# Side-chain preferences of a minibinder against inorganic triphosphatase

A phenylalanine on a β-strand of the inorganic triphosphatase from *Acetivibrio thermocellus* marks the site considered here, its ring met by two helices of a 93-residue minibinder. All structures and binding outcomes are computed, and none is measured experimentally.

Target sequence: MGKEIEKKFIVSGDAYKSLAKGVLYRQGYIFFDKDKSVRVRVFNDKGYLTVKGTSTGISRLEYEYEIPVGEANEILEYLCEKPVIEKLRYKFQFEGFTWEVDEFLGENEGLVIAEIELPDENAVFKKPDWIGREVTGDPRYLNSNLVKNPYKNFKE

Starting binder sequence: GKKGVPPSALVIIIVQIMPEDERLEFLKFLLKKANELDDKSSDEEYKAARNEALKYFLKKNPKYKNLIYFAFYVLAKRNKKLKKHLKKYLKKQ

Here is the predicted structure of the unmutated complex.
């Protein structure tokens, strides 16, 4: 019933690897700007296309469509901004909430981001010990922005 | 089998990120090319049509490059199916 809220955190160490099996995600962008995107994603032998921010003048809409995986792979190969994002996703339950940990590969190797799905902004939740600082809303960690400015280029 | 939304329908879906006036202009351009070309048309003719769209629509937004490539990829492979979707969508506008 309620709207899903997500928060993002930097992860340290590798404790998350014992909590779930990592699933390889490959994703790329046919189009993206600050408000809108057309994204293709392949995981578990299935392909998806997601459109965010329709041209109705309001960039709050999101539509996701399953597409044939063969065509999703062709889009990723030939019709997306390069390089495509590759990551292992670990999904698990912790203290009553769903967590997803993305371990990025390739150009973004070394970056590990955890996300928690919350029923509302005021939900109280416990964090695993290996969860670090919150980066919710930091645009550098948006997957689309990682295409143009990958983690290997972040300044310390 | 093959699950999911077919590429010809995806063209209509992905252009929804464009402002309405640009979307309608692009889809009308695409329909014009779908009417001019067919399964007897050469690869060079399809490439020329795509390059014409690139020349015009990239001036509006250079980020449209892959969207245009996708639309013309589908046109070249599935002209008849794409034409039907374009006609249906534009008739409702």
């Amino acid at each position: 019933m309620g709207k899903e809220i997500e928060k993002k955190f930097i992860v340290s160490g590798d404790a998350y690897k014992s909590l779930a099996k990592g699933v390889l995600y490959r994703q790329g962008y046919i189009f993206f700007d600050k408000d809108k995107s057309v994204r293709v994603r392949v995981f578990n032998d299935k392909g998806y296309l997601t459109v965010k921010g329709t041209s109705t003048g309001i960039s709050r809409l999101e539509y996701e469509y399953e597409i044939p995986v063969g065509e999703a792979n062709e889009i990723l190969e030939y019709l997306c901004e390069k390089p495509v994002i590759e990551k292992l996703r670990y999904k698990f339950q912790f203290e009553g909430f769903t967590w997803e940990v993305d371990e990025f590969l390739g150009e973004n190797e070394g970056l590990v981001i955890a996300e928690i799905e919350l029923p509302d902004e005021n939900a109280v939740f416990k964090k695993p010990d290996w969860i670090g600082r919150e980066v919710t809303g930091d645009p550098r960690y948006l997957n689309s922005n990682l295409v143009k400015n990958p983690y290997k280029n972040f300044k310390e | 089998g093959k699950k999911g939304v077919p590429p010809s329908a995806l063209v209509i879906i992905i252009v929804q990120i464009m402002p309405e006036d640009e979307r309608l202009e692009f889809l009308k351009f695409l329909l014009k090319k779908a009417n001019e070309l067919d399964d007897k048309s050469s690869d060079e003719e399809y490439k020329a049509a795509r390059n014409e769209a690139l020349k015009y629509f990239l001036k509006k937004n250079p980020k449209y490059k892959n969207l245009i490539y996708f639309a013309f990829y589908v046109l070249a492979k599935r002209n008849k199916k794409l034409k039907k979707h374009l006609k249906k969508y534009l008739k409702k506008q």

That phenylalanine, target F31, initially contacts binder I17, K63 and Y64. Binder helix 1 lies across strands bearing target V38, L49 and Y65, and the N-terminal loop runs beside target Y65 and E66. Binder helix 4 reaches from F31 past target I30 and L79 to a target helix carrying E71, E74 and I75.

Each step makes one or more substitutions in the incumbent, the best binder so far, and is compared with it.

## Helix 1 and its neighbors around target F31

Step 1 is G4Y+I17L. Binder G4, in the N-terminal loop, only grazes target E66, I67 and P68, while I17 of helix 1 rests against target F31, K36 and V38. The result is a large predicted loss, and the pair is dropped. Y4 packs against the residues the glycine grazed, L17 exchanges V38 for target V51 and I58, and binder P7, L10 and I14 each lose contact with a partner. Helix 1 may be seated less well, through either substitution.

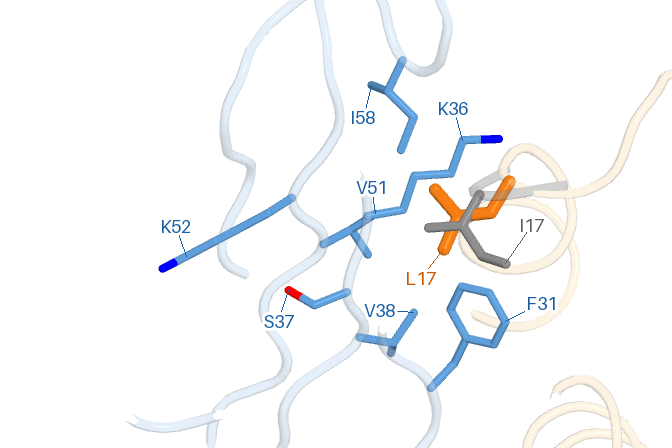
I17L, with the old side chain in gray, the new one in orange, and target residues including F31, K36, V38 and V51 in blue. Throughout, dashed lines are the polar contacts of just the one model drawn; only those that persist from model to model count as bonds in the text.

Step 2 is V5Y+K63D. Loop residue V5 contacts target Y65 and forms a backbone hydrogen bond with target E66; K63, in helix 4, lies against target F31 and D33. Predicted binding is essentially unchanged, so the starting design stays. Y5 preserves the valine's interactions, and D63 retains F31 but not D33. A bond between backbones needs no particular side chain, which may explain the tolerance at position 5.

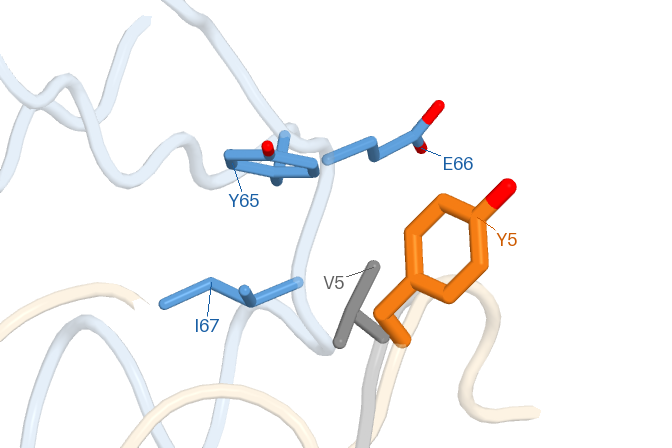
V5Y beside target Y65, E66 and I67.

Step 3, E20H+K63F, replaces the same lysine along with E20, a helix 2 residue without a persistent target partner. The pair is computed to be strongly unfavorable and is discarded. H20 makes no lasting contact either, and F63 touches target F31 without D33. Binder K3 also comes near target K46, a possible repulsion, but these changes do not clearly account for so large an effect.

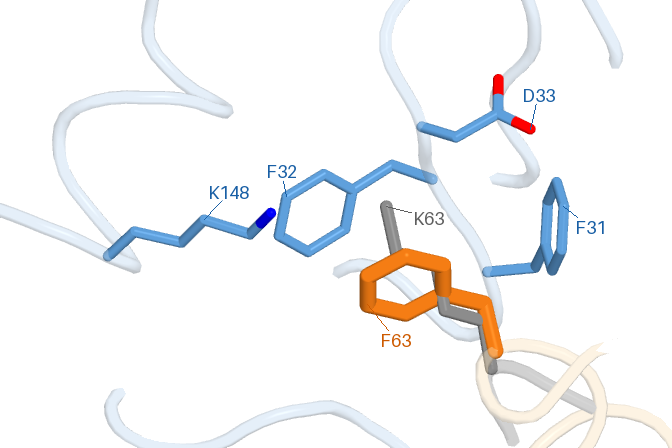
K63F with target F31, F32, D33 and K148.

Step 4, K2P, alters a loop residue that has no sustained contact with the target. A slight predicted gain follows, and the variant becomes the incumbent. P2 forms no steady contact of its own. Proline may stiffen the terminus, although the contacts offer no explanation.

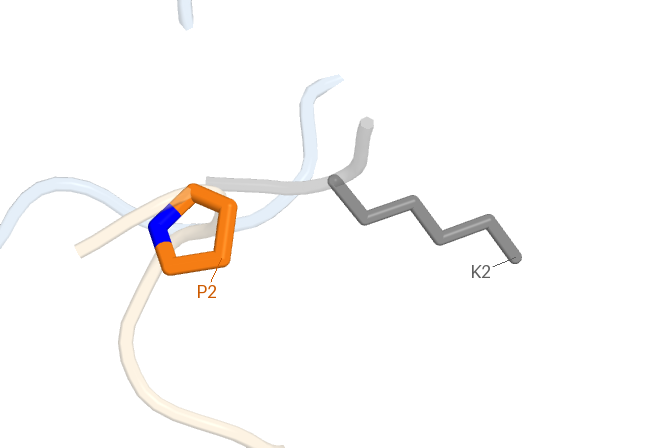
K2P, with the old binder overlaid on the new pose and no target residue near enough to draw.

Step 5 makes I17D, replacing the isoleucine that meets target F31, K36 and V38 and hydrogen-bonds to K36 through its backbone. Predicted binding is greatly reduced, and I17 stays. The variant cannot be placed reliably on the target. The likely cause is the cost of stripping water from a carboxylate beside nonpolar F31 and V38, for which the nearby lysine apparently does not compensate.

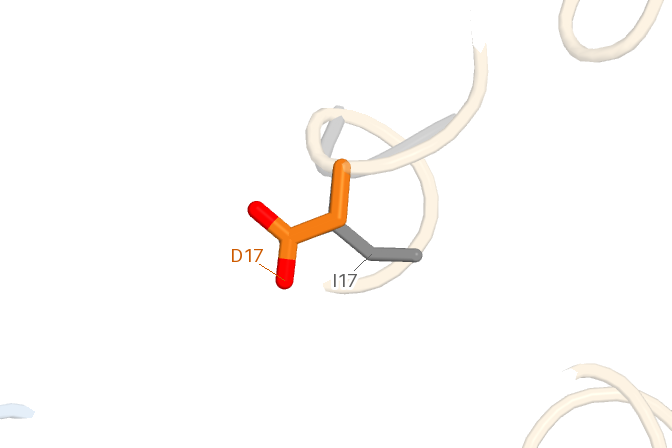
I17D, with the old binder superposed on the new pose and no target residue within drawing range.

Step 6 tries I17V at the same position against target F31, K36 and V38. This substitution is computed to be about neutral and is not adopted. V17 keeps those partners and the backbone hydrogen bond. Valine is nonpolar and β-branched like isoleucine, and the missing carbon seems dispensable.

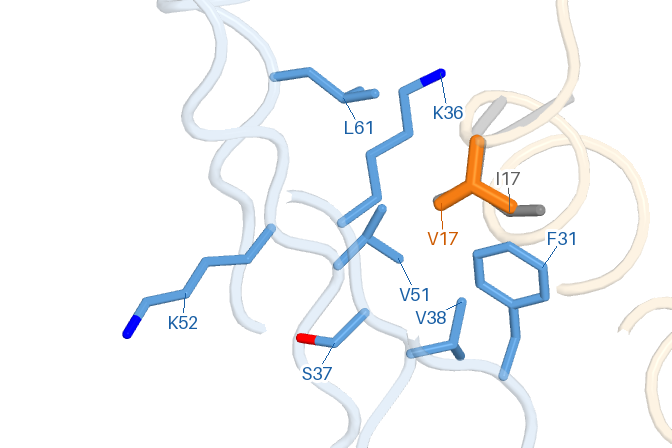
I17V among target F31, K36, V38, V51 and L61.

## Helix 4 and the N-terminal loop

Step 7, Y64F, removes the hydroxyl from a helix 4 tyrosine that leans on target F31. There is a predicted loss, so the tyrosine is retained. F64 still meets F31, but binder L10 loses target L49, and binder I17 no longer packs against target K36. Y64 shows no hydrogen bond to the target, so its hydroxyl may act indirectly, perhaps by positioning the helices.

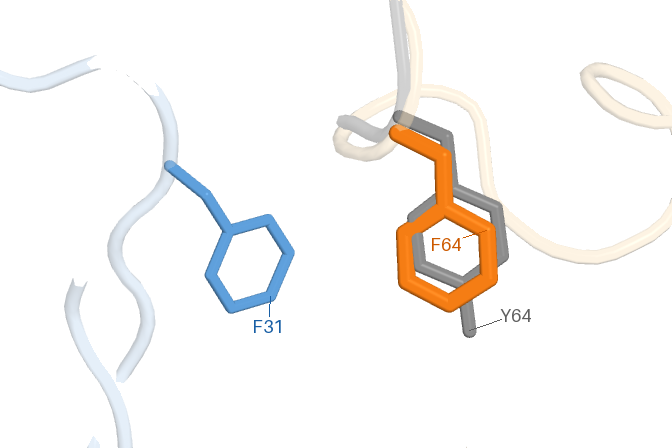
Y64F next to target F31.

Step 8 is L67I, one turn along helix 4, where the leucine lightly brushes target I30. The substitution is computed to be unfavorable and is set aside. I67 contacts target F31, while binder L10 moves from target I67 to Y65. Branching close to the backbone suits a helix less well than leucine's shape does, and may disturb the fit.

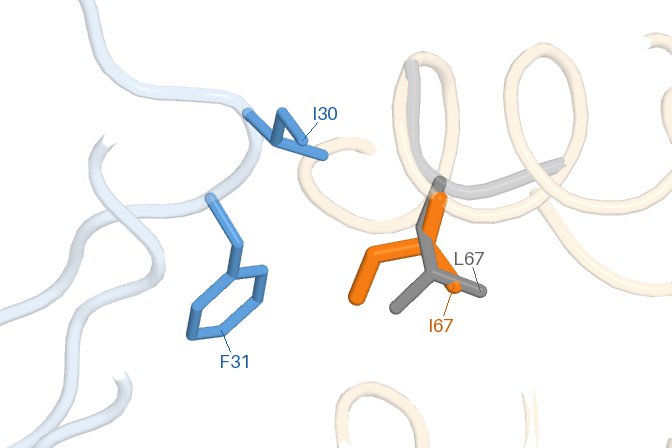
L67I beside target I30 and F31.

Step 9 introduces V5I in the loop, where valine touches target Y65 and pairs with the backbone of target E66. No appreciable change is predicted, and the incumbent stands. I5 maintains both interactions. Binder K3 gains a salt bridge to target E66 as binder R78 loses its bridge to target E71, changes that may offset each other.

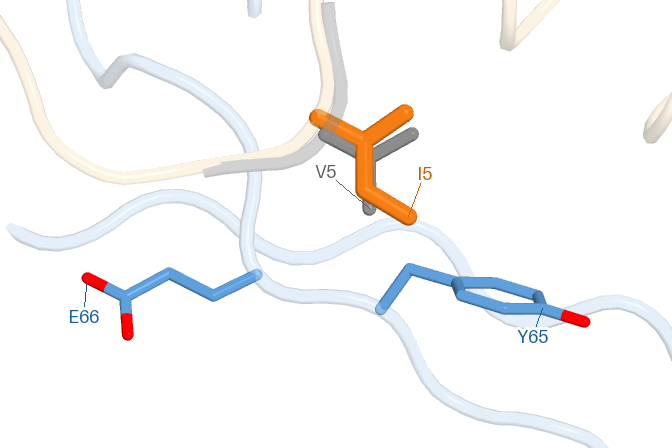
V5I alongside target Y65 and E66.

## The nonpolar faces of helices 1 and 4

Step 10 combines I13A+I17V+K28R+Y69S. In helix 1, I13 contacts target Y65, and I17 contacts target F31, K36 and V38. K28 of helix 2 has no regular partner, and Y69 of helix 4 skims target L79. Predicted binding is improved, and all four substitutions are carried forward. Each new residue keeps its predecessor's contact pattern, while binder L67 settles against target I30 and F31 and binder L10 trades target I67 for Y65. Smaller side chains may let the helices sit closer. I17V was neutral alone, but this step cannot assign the gain to any one substitution.

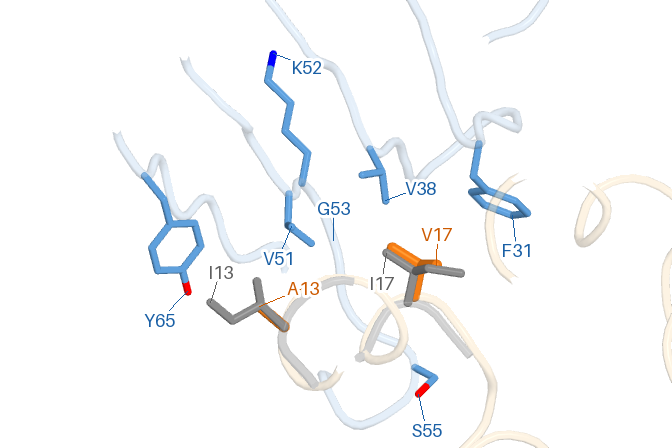
I17V and I13A with target F31, V38, V51 and Y65.

Step 11, S69M, lengthens a serine that is in marginal contact with target L79. The computed effect is negligible, and S69 remains. Methionine hardly engages L79 either, although binder Y73 now packs against target E74. Position 69 probably lies on the rim, where extra nonpolar surface buries little.

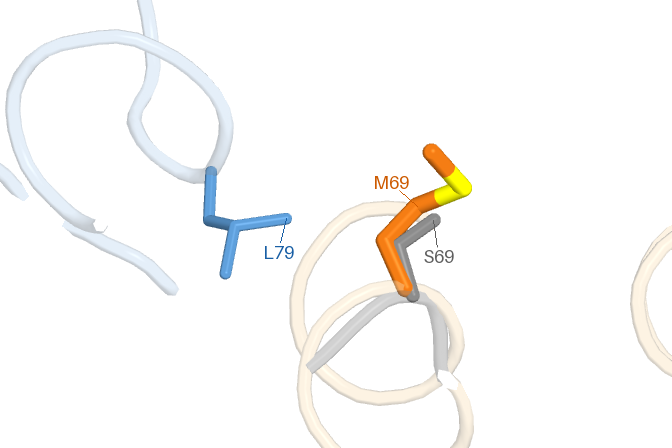
S69M near target L79.

Step 12 is K3Y+F70V. Loop residue K3 grazes target E66, I67 and P68, and F70 of helix 4 sits against target I75 and L79. The pair yields a predicted gain and enters the incumbent. Y3 only brushes E66, whereas V70 keeps L79 and exchanges I75 for target I30. Binder Y73 gains packing against target E71, and binder V5 loses its backbone bond to E66. A compact side chain may fit better between I30 and L79, though the two substitutions are not separated here.

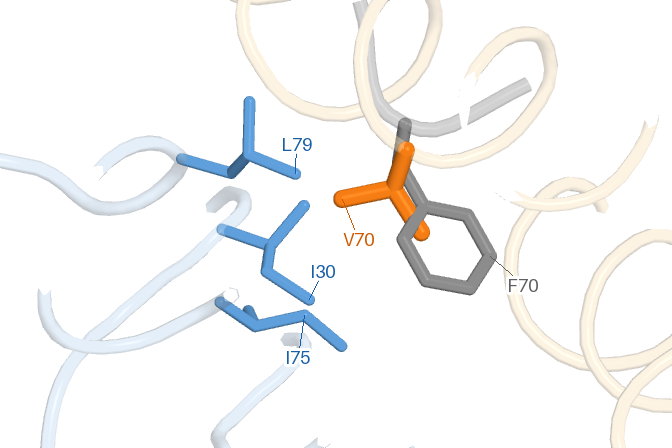
F70V with target I30, I75 and L79.

Step 13 makes V5L+L10I+I14Y+R78P. Binder V5 touches target Y65; in helix 1, L10 touches target L49, Y65 and I67, and I14 touches target V38 and L49. Loop residue R78 forms a salt bridge with target E71. Predicted binding is sharply reduced, and none of the four is kept. No dependable model of the complex emerges. Tyrosine may crowd V38 and L49, and proline cannot supply the salt bridge, but the individual contributions are unknown.

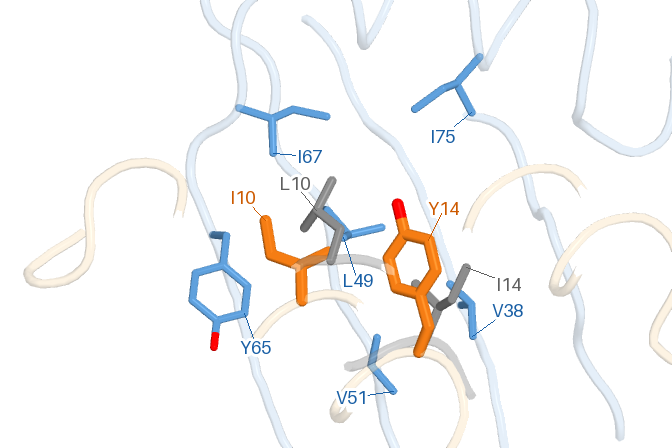
I14Y and L10I with target V38, L49, Y65 and I67.

Step 14, Q16V, replaces a helix 1 glutamine that lacks a stable target contact. It is computed to be favorable and gives a new incumbent. V16 packs against target K36 and V51, and the binder shifts on the target. Binder A9 now meets target Y65, while V5 leaves it for target I67 and a backbone hydrogen bond to target E71. Binder P7 and L10 lose target P68 and L49, respectively. Valine plausibly extends the nonpolar face over V51 and the aliphatic part of K36.

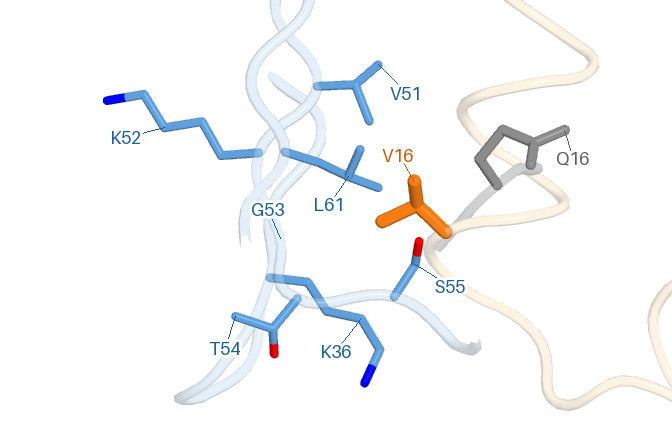
Q16V among target K36, V51, G53 and L61.

## The rim and the strand-facing surface

Step 15, Y3K, restores lysine at a loop position where tyrosine only skims target P68. Predicted binding is about the same, and Y3 stays. K3 makes glancing contact with target P68 and E71. This indifference suggests that F70V supplied the gain in step 12, with the caveat that the pose has since moved.

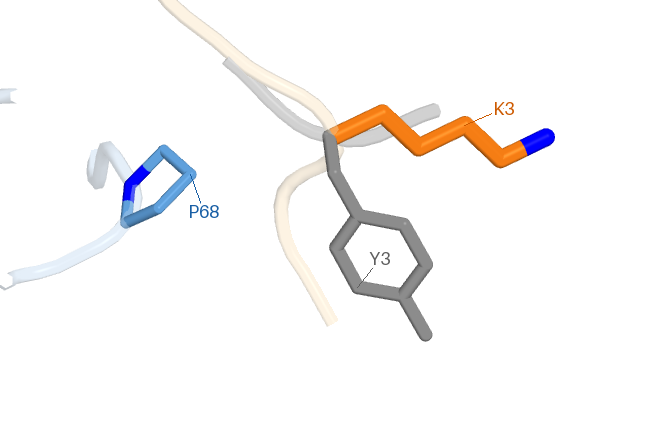
Y3K near target P68.

Step 16 is K63S. The helix 4 lysine lies against target F31 and donates a hydrogen bond to the backbone of target F32. Neither gain nor loss is predicted, leaving the incumbent in place. S63 keeps the F31 contact without the hydrogen bond, which therefore seems to contribute little. The result agrees with the tolerance of aspartate in step 2.

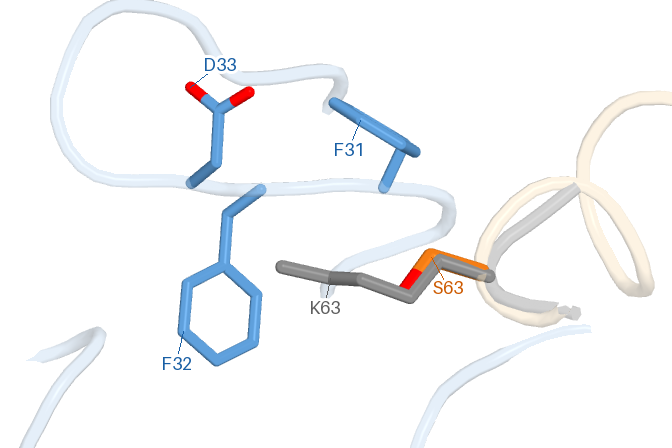
K63S beside target F31, F32 and D33.

Step 17, A13I, returns isoleucine to a helix 1 position where alanine now rests on target V38. A predicted loss results, and alanine is kept. I13 reaches target V38, L49 and V51, but binder V16 loses target K36, and binder K63 loses its bond to target F32 and nears the like-charged target K148. The larger side chain may prop the helix away from the strands, so that broader local contact comes at the expense of overall fit.

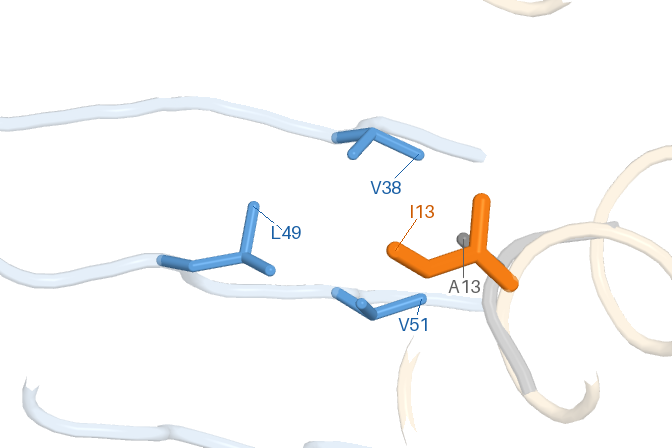
A13I against target V38, L49 and V51.

Step 18 places S69K in helix 4, where serine scarcely reaches target L79. Predicted binding is effectively unchanged, and the substitution is not retained. K69 does pack against L79, while binder K63 loses its bond to target F32 and approaches target K148. The similar outcomes for serine, methionine and lysine point to a permissive edge position.

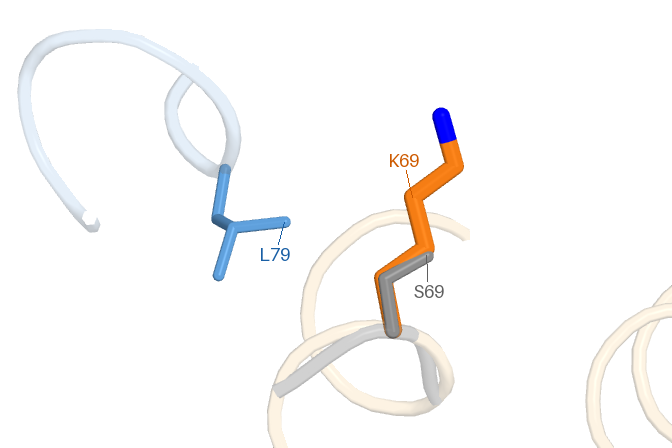
S69K next to target L79.

Step 19, R23H, changes a helix 2 arginine with no enduring target contact. It is computed to be roughly neutral, and the incumbent is unaltered. H23 also has no steady partner, so the position probably lies outside the working interface.

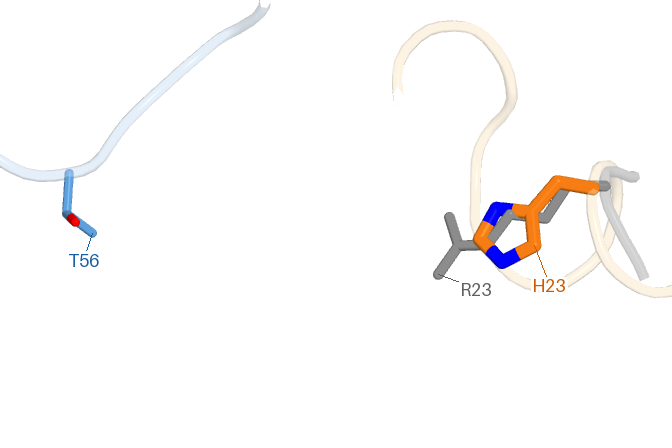
R23H with target T56.

## The interface as a whole

The best design is the incumbent from step 14, carrying K2P+K3Y+I13A+Q16V+I17V+K28R+Y69S+F70V. It shows a large predicted gain over the start, and its interface is modelled with confidence.

Final binder sequence: GPYGVPPSALVIAIVVVMPEDERLEFLRFLLKKANELDDKSSDEEYKAARNEALKYFLKKNPKYKNLISVAFYVLAKRNKKLKKHLKKYLKKQ

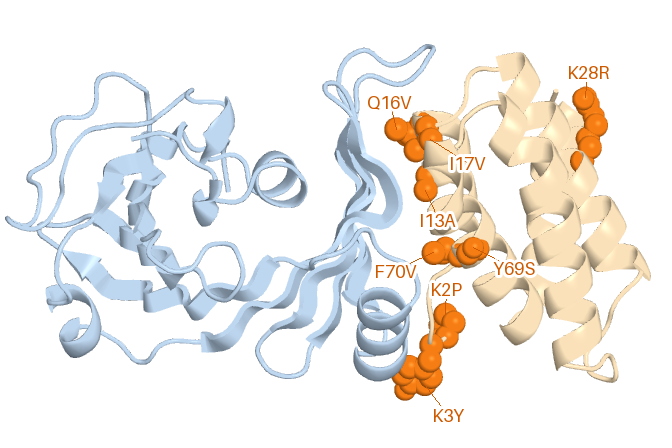
The whole final complex, with the target in pale blue, the binder in pale orange and side chains that differ from the start as orange spheres.

Along the target strands, the predictions favor compact nonpolar side chains on binder helix 1: alanine at 13 against target V38, valine at 16 against target K36 and V51, and valine or isoleucine at 17 against target F31. On helix 4 they favor tyrosine at 64 beside F31, leucine at 67 on target I30, and probably valine at 70 between target I30 and L79.

Polar contacts border this core, joining binder N66 to target E81, Y73 to target E74 and R78 to target E71, although no substitution tests them individually. Binder positions 3, 23 and 69 appear permissive, position 5 accepts isoleucine in the earlier pose, and position 63 accepts a small polar residue.

The predictions argue against aspartate at 17, isoleucine at 13 or 67, and removal of the hydroxyl at 64. Aromatic residues at 4, 14 or 63 and leucine at 17 also warrant caution, though their large predicted losses arise only in combination with other substitutions. Overall, the favored side chains appear to be those that let both helices sit against the target together, even where a larger residue would touch more of it.